# Fitting a nanobody to a tRNA ligase phosphodiesterase domain

How does a binder cover exposed hydrophobic side chains while satisfying the polar groups between them? That is the problem posed by this site on a tRNA ligase phosphodiesterase domain-containing protein from unclassified Kyanoviridae, where strands and loops mix aliphatic and aromatic residues with histidines and lysines. All structures and outcomes here come from computer prediction, not from laboratory measurement.

Target, possibly one domain of the protein: MKGILWLALNSPTFPVECIYNPVQHLHVTLEYGVNYESCDFLIGRKVEVIAVANCWNDKVQALQVNLPPEYAAICNNVHPHMTISTADNVRPVESNNMLSGEYNELTVQIVMQTTVDFITLMK

Starting nanobody: QVQLVESGGGSVQPGGSLRLSCVVSGYISSVLFVGWFRQVPGKGLEWVSGIIVEVDKTYYADSVKGRFTISQDNAKNTVYLQMNSLKPEDTAMYYCAARLTFGPQSSGYDYWGKGTQVTVSS

Here is the predicted structure of the unmutated complex.
């Protein structure tokens, strides 16, 4: 069973002001297109994640994050992040585009509690 | 809220081809997956193909691998299903669906189109 492995933010409260429309179900993506059977032993684990920068451009706002080494090692994204707000009609890829290009940045340090979850595309 | 509209269904002979389209509108920034499902009369819903829209990664049920191709055109907010080498067994109502990062359903696709009929008959 194929899907996305991600870290889901446990708290519904958001510690940073959103510039654009707030994202619901805040998360940090680890792997795109992973087999459930290869990662099911991780599901439900609690993972502490540290946001280190509040980043934005004219389209999106995302927190850059530091992951614990074992999760950083499996993360598919060159720039691990949590998208927190998006302008109207913004496509999902824009946080990765922003973090690979030019953007505004403010240093932060925010400890976030997350849970490993798996989101299937087949059901 | 997201809306999905399918088109491109019809009747073809075995071995023929059709291209289905799914136009996606609304809160497109929250769309994780677009999937194609089909329902044969008297049977349950079957997952056919899906795409992870952010990274353009595509996946297929074994029954359609090598014959069907899912793709997206982000400029048109449209997902396609190219169906080649069609068989009578492919006769079904075809639905596109979207799974969001949030939505009213906790474990499945959140928004569904009304469907488009594909009929493959000799």
């Amino acid at each position: 069973m194929k899907g996305i492995l991600w870290l889901a933010l446990n708290s519904p409260t958001f510690p940073v002001e959103c510039i654009y429309n707030p994202v619901q179900h805040l998360h940090v993506t680890l792997e795109y297109g992973v087999n459930y059977e290869s990662c099911d032993f991780l599901i439900g684990r609690k993972v502490e994640v540290i946001a280190v920068a509040n980043c934005w451009n004219d389209k999106v706002q995302a927190l850059q994050v530091n992951l614990p080494p074992e999760y950083a090692a499996i993360c598919n994204n060159v720039h691990p992040h949590m998208t927190i707000s998006t302008a109207d009609n913004v496509r999902p890829v824009e946080s990765n585009n922003m973090l690979s290009g030019e953007y505004n940045e403010l240093t932060v340090q925010i400890v976030m509690q997350t849970t490993v979850d798996f989101i299937t595309l087949m059901k | 809220q997201v809306q999905l509209v399918e088109s491109g269904g019809g009747s073809v002979q075995p071995g023929g081809s059709l291209r289905l389209s799914c136009v996606v509108s609304g809160y497109i920034s929250s769309v994780l997956f677009v999937g194609w499902f089909r329902q044969v009369p008297g049977k349950g819903l079957e997952w056919v193909s899906g795409i992870i829209v952010e990274v353009d990664k595509t996946y297929y049920a074994d029954s359609v691998k090598g014959r069907f191709t899912i793709s997206q055109d982000n400029a048109k907010n449209t997902v396609y299903l190219q169906m080649n080498s069609l068989k009578p067994e492919d006769t079904a109502m075809y639905y596109c669906a979207a799974r969001l990062t949030f939505g009213p359903q906790s474990s499945g696709y959140d928004y569904w189109g009304k469907g488009t009929q594909v009929t493959v008959s000799s």

Residues are numbered sequentially along each chain, not by an antibody scheme. Each replacement is made in the nanobody and compared with the running best, initially the starting design.

## Step 1: T101R

Q: What happens when threonine 101 in CDR3 becomes arginine?

A: Computed binding goes down sharply. T101 rests against the target's W6 and H27, whereas the arginine variant cannot be placed reliably. A long, charged chain probably finds too little room beside these rings. The starting design stays.

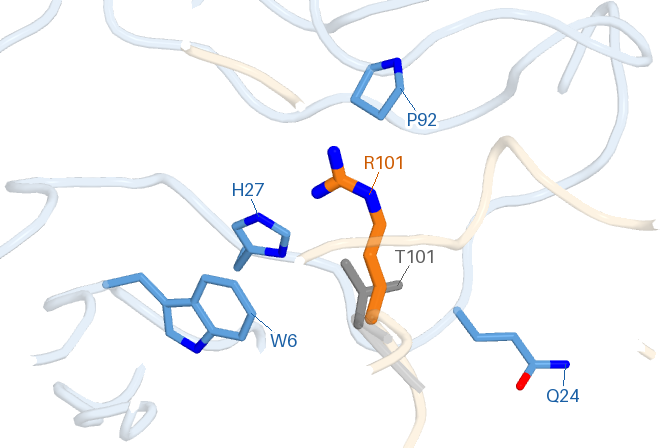
T101R near target W6, Q24, H27 and P92, with the old side chain gray, the new one orange and target residues blue. Here and below, any dashes link polar atoms that lie close in one sampled model; the text counts only contacts that most of the models share.

## Step 2: Y109A

Q: How does alanine fare in place of this CDR3 tyrosine?

A: It scores far below the running best. Y109 hydrogen-bonds to the backbone of target L121 and lies against L121 and K123. Alanine, lacking both ring and hydroxyl, makes no lasting contact. Elsewhere, binder L32 gains target I4, but binder F33 loses target I119 and binder I52 loses I4. Tyrosine stays.

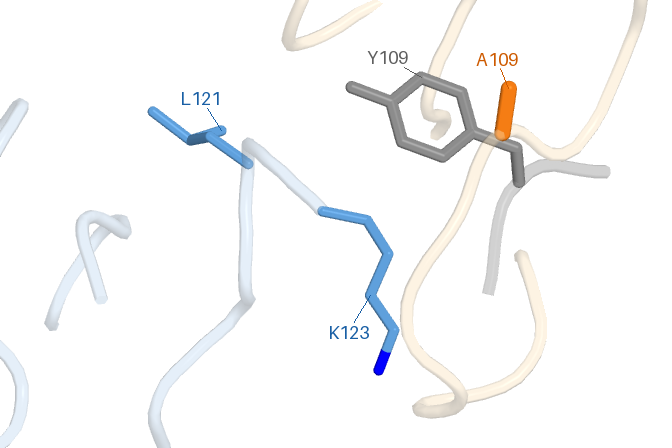
Y109A beside target L121 and K123.

## Step 3: Y59W

Q: What does tryptophan do at position 59 in CDR2?

A: It is predicted to impair binding severely. Y59 packs against target K2 and L121, and with tryptophan the binding arrangement becomes uncertain. The double ring may be too broad for that space, so it is dropped.

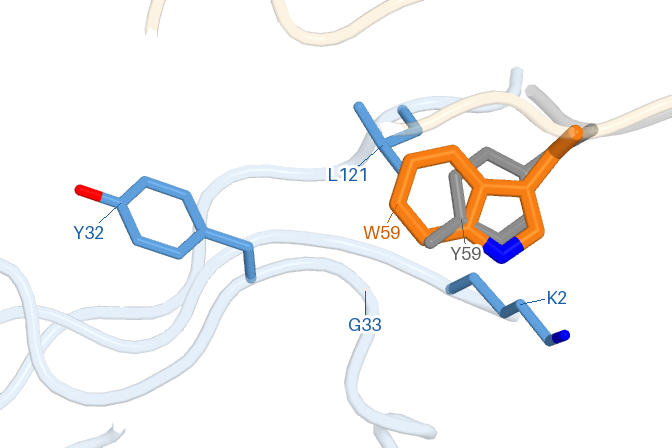
Y59W among target K2, Y32, G33 and L121.

## Step 4: Y109V

Q: How does valine perform at CDR3 position 109?

A: It underperforms badly in silico. Valine reaches target M122 but gives up tyrosine's hold on L121 and K123. Binder F33 shifts from target I4 and I119 to M122, binder L32 picks up I4, and binder S29 loses its hydrogen bond to target T86. Together with alanine, this suggests that a small hydrophobic group cannot replace tyrosine's reach and hydrogen bonding. Y109 remains.

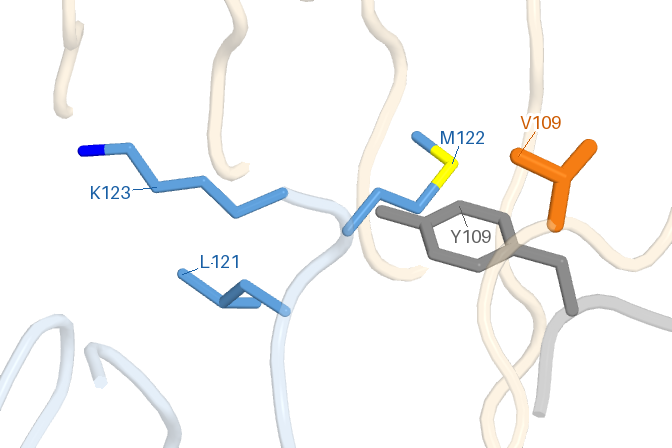
Y109V beside target L121, M122 and K123.

## Step 5: Y59R

Q: What follows from arginine at CDR2 position 59?

A: Computed binding falls steeply. Tyrosine's contacts with target K2 and L121 give way to an unsettled complex. Positive charge near K2 may be unwelcome, and since neutral tryptophan also fares poorly, tyrosine's shape probably matters too. Y59 is retained.

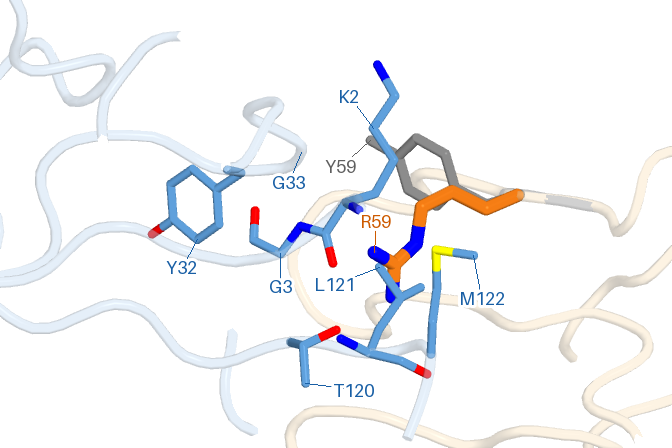
Y59R, overlaid on the earlier design's pose, near target K2, Y32 and L121.

## Step 6: T101G

Q: What happens when CDR3 position 101 becomes glycine?

A: Computed binding goes up. Threonine's contacts with target W6 and H27 disappear, and glycine only brushes target I119. However, binder L32 now meets target I4, and framework F37 meets target K123. Removing the side chain may let the nanobody settle closer, which would also fit the arginine result. T101G becomes the running best.

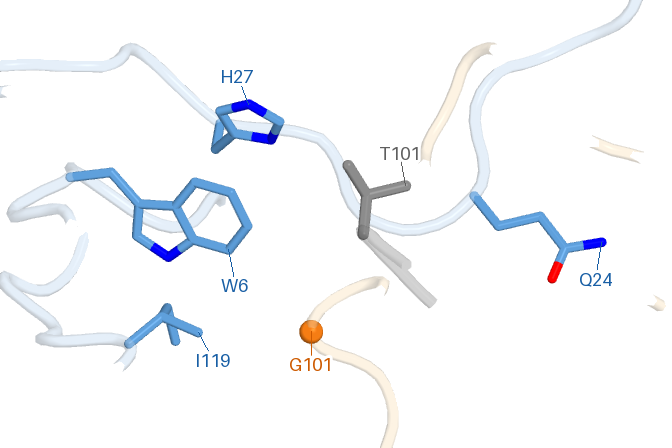
T101G near target W6, Q24, H27 and I119.

## Step 7: E54P

Q: How does proline fare in place of this CDR2 glutamate?

A: It is predicted to diminish binding greatly. E54 hydrogen-bonds to target Y32 and N96 and packs against Y32, P92 and V93. The proline variant has no dependable placement. Proline cannot make those side-chain bonds and may also distort the loop, so E54 stays.

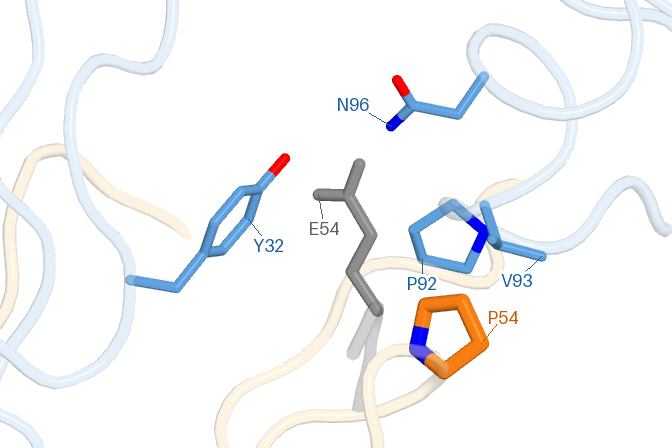
E54P, overlaid on the earlier design's pose, near target Y32, P92, V93 and N96.

## Step 8: S29D

Q: What does aspartate do at position 29 in CDR1?

A: The variant scores well below the running best. S29 sits against target T86 and hydrogen-bonds to it, while aspartate merely grazes T86, V90 and P92. A larger, charged group that cannot donate a hydrogen bond seems ill suited to this spot. Serine is kept.

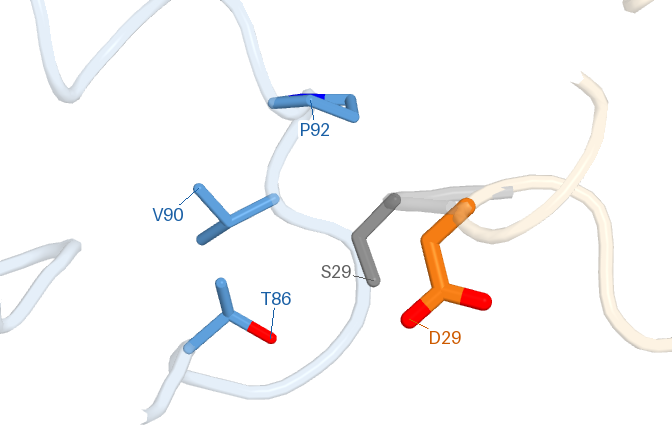
S29D beside target T86, V90 and P92.

## Step 9: F102M

Q: How does methionine compare with phenylalanine at this CDR3 position?

A: Methionine outperforms it in silico. Both lie against target H25, so the contacts do not explain the gain, though a flexible chain might fit the histidine more comfortably than a rigid ring. The running best now carries T101G + F102M.

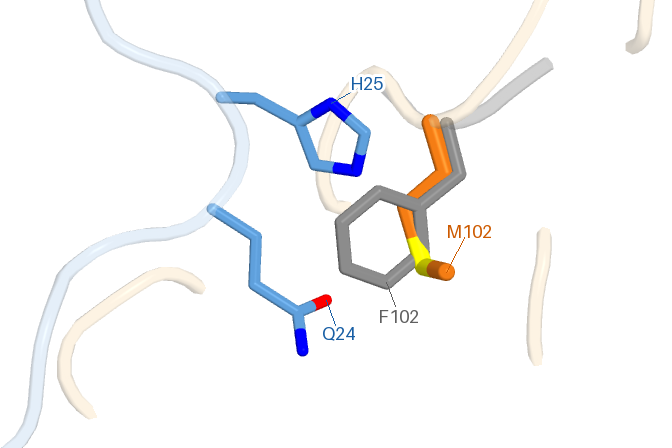
F102M beside target Q24 and H25.

## Step 10: Q105F

Q: What happens when glutamine 105 in CDR3 becomes phenylalanine?

A: Computed binding drops a long way. Q105 lightly touches target D117 and F118, and phenylalanine finds no stable partner. Framework W47 also trades its hydrogen bond to the backbone of target L121 for packing on that residue, hinting at a shifted interface. Glutamine stays.

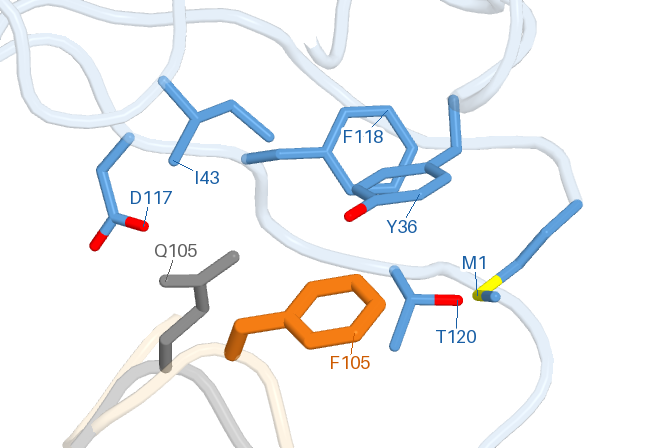
Q105F near target Y36, I43, D117 and F118.

## Step 11: S30R

Q: How does arginine perform at position 30 in CDR1?

A: It is predicted to impair binding heavily. S30 only skims target V23, yet arginine leaves the nanobody's position in doubt. A light contact need not mean spare room, and the long cation may crowd this target loop. S30 remains.

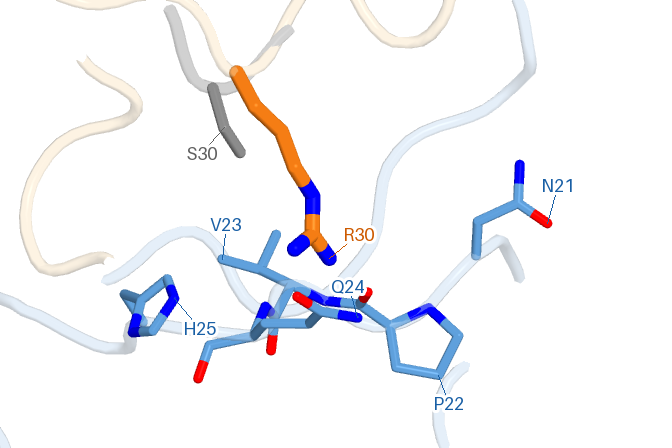
S30R, overlaid on the earlier design's pose, near target P22, V23, Q24 and H25.

## Step 12: Q105N

Q: What follows from asparagine at CDR3 position 105?

A: It scores below the running best, though the loss is milder than with phenylalanine. Asparagine keeps the amide but is one carbon shorter, and the faint contacts with target D117 and F118 fade. Reach may therefore matter alongside polarity. Q105 is retained.

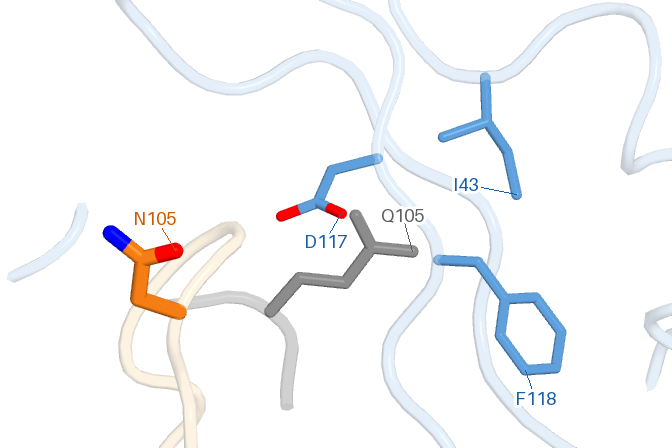
Q105N near target I43, D117 and F118.

## Step 13: I52F

Q: What does phenylalanine do in place of this CDR2 isoleucine?

A: Computed binding goes down markedly. I52 nestles against target I4 and Y32, but no convincing complex emerges with phenylalanine. Both are hydrophobic, so the ring's size or shape is the likely problem. Isoleucine stays.

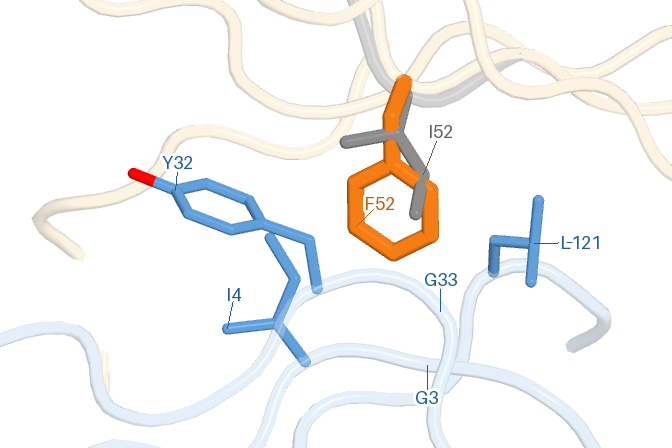
I52F, overlaid on the earlier design's pose, near target I4, Y32 and L121.

## Step 14: R99Y

Q: How does tyrosine fare at position 99 in CDR3?

A: It underperforms by a wide margin in silico. R99 lies along target I119 and hydrogen-bonds to the backbone of T120, whereas the tyrosine variant docks uncertainly. A stiff ring probably cannot copy arginine's flexible stem and hydrogen-donating tip. R99 is kept.

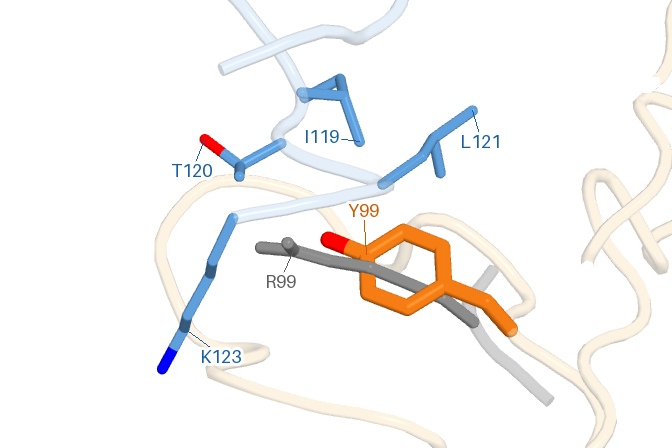
R99Y near target I119, T120, L121 and K123.

## Step 15: G50M

Q: What happens when glycine 50 in CDR2 becomes methionine?

A: The replacement is predicted to diminish binding sharply. G50 makes glancing contact with target L121, and methionine yields no trustworthy arrangement. The added side chain may occupy space that L121 needs, so glycine remains.

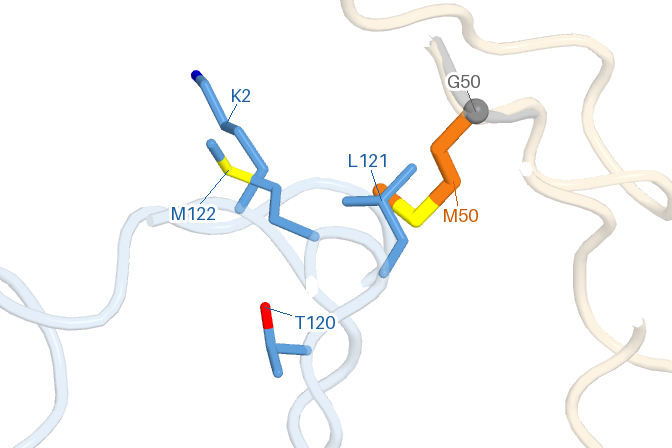
G50M, overlaid on the earlier design's pose, near target K2, T120, L121 and M122.

## Step 16: L32K

Q: How does lysine compare with leucine at this CDR1 position?

A: Lysine scores far below it. Binder L32 covers target I4 and W6, while the lysine variant's placement is unresolved. Burying a charge against these nonpolar side chains is probably costly. Leucine stays.

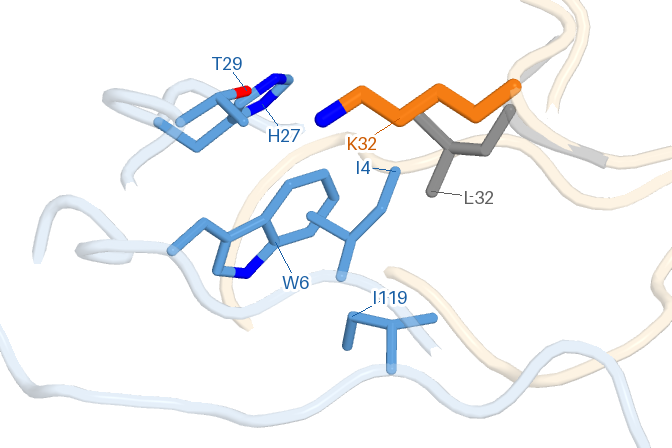
L32K, overlaid on the earlier design's pose, near target I4, W6, H27 and I119.

## Step 17: Q105R

Q: What does arginine do at CDR3 position 105?

A: Computed binding plunges. Despite the acidic target D117 nearby, glutamine's light touch on D117 and F118 gives way to a poorly defined complex. All three replacements here underperform, perhaps because glutamine's length and neutral amide suit the loop, but such faint contacts leave the reason open. Q105 remains.

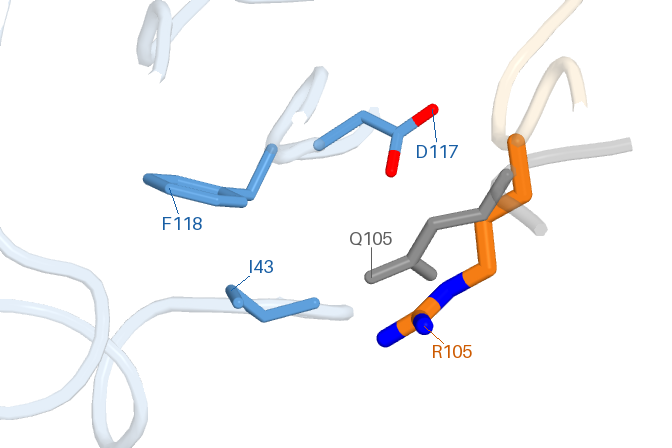
Q105R near target I43, D117 and F118.

## Step 18: F33L

Q: How does leucine perform at position 33 in CDR1?

A: It is predicted to impair binding greatly. Binder F33 spans target G3, I4, I119, T120 and L121, and leucine keeps only L121. Binder Y59 gains target G33 and binder Y109 gains a backbone hydrogen bond with target K123, but binder S29 loses its backbone bond with target V90. The broad ring seems necessary to bridge this patch, and F33 stays.

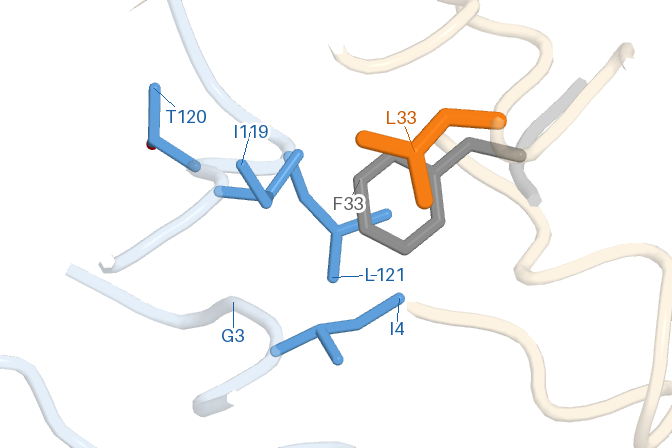
F33L among target G3, I4, I119, T120 and L121.

## The overall best design

T101G + F102M is predicted to improve binding over the start, and its modelled interface is a confident one.

Final nanobody: QVQLVESGGGSVQPGGSLRLSCVVSGYISSVLFVGWFRQVPGKGLEWVSGIIVEVDKTYYADSVKGRFTISQDNAKNTVYLQMNSLKPEDTAMYYCAARLGMGPQSSGYDYWGKGTQVTVSS

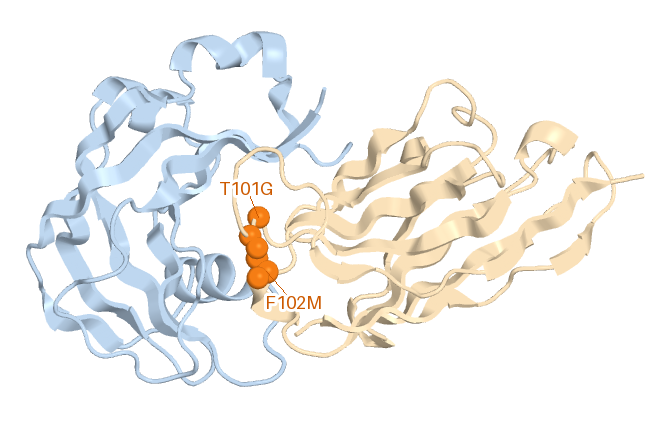
The final complex, with the target pale blue, the nanobody pale orange and the side chains at replaced positions 101 and 102 as orange spheres.

## What this target wants from a binder

The predictions favor closely fitted hydrophobic cover over the target's strands. Binder F33 supplies a broad ring across target I4 and I119 through L121, while aliphatic binder L32 and I52 cover target I4, W6 and Y32.

They also favor well-placed hydrogen bonds around that core. Binder Y109, R99 and framework W47 engage the target backbone at T120 and L121. The carboxylate of binder E54 meets target Y32 and N96, and the small binder S29 meets target T86.

Elsewhere on the nanobody, the preferred choices are tyrosine at 59, glycine at 50 and 101, methionine at 102 and glutamine at 105. The predictions argue against extra bulk at 50, 52 or 59, smaller side chains at 33 or 109, proline at 54, tyrosine at 99, and new charges at 29, 30, 32, 59, 101 or 105.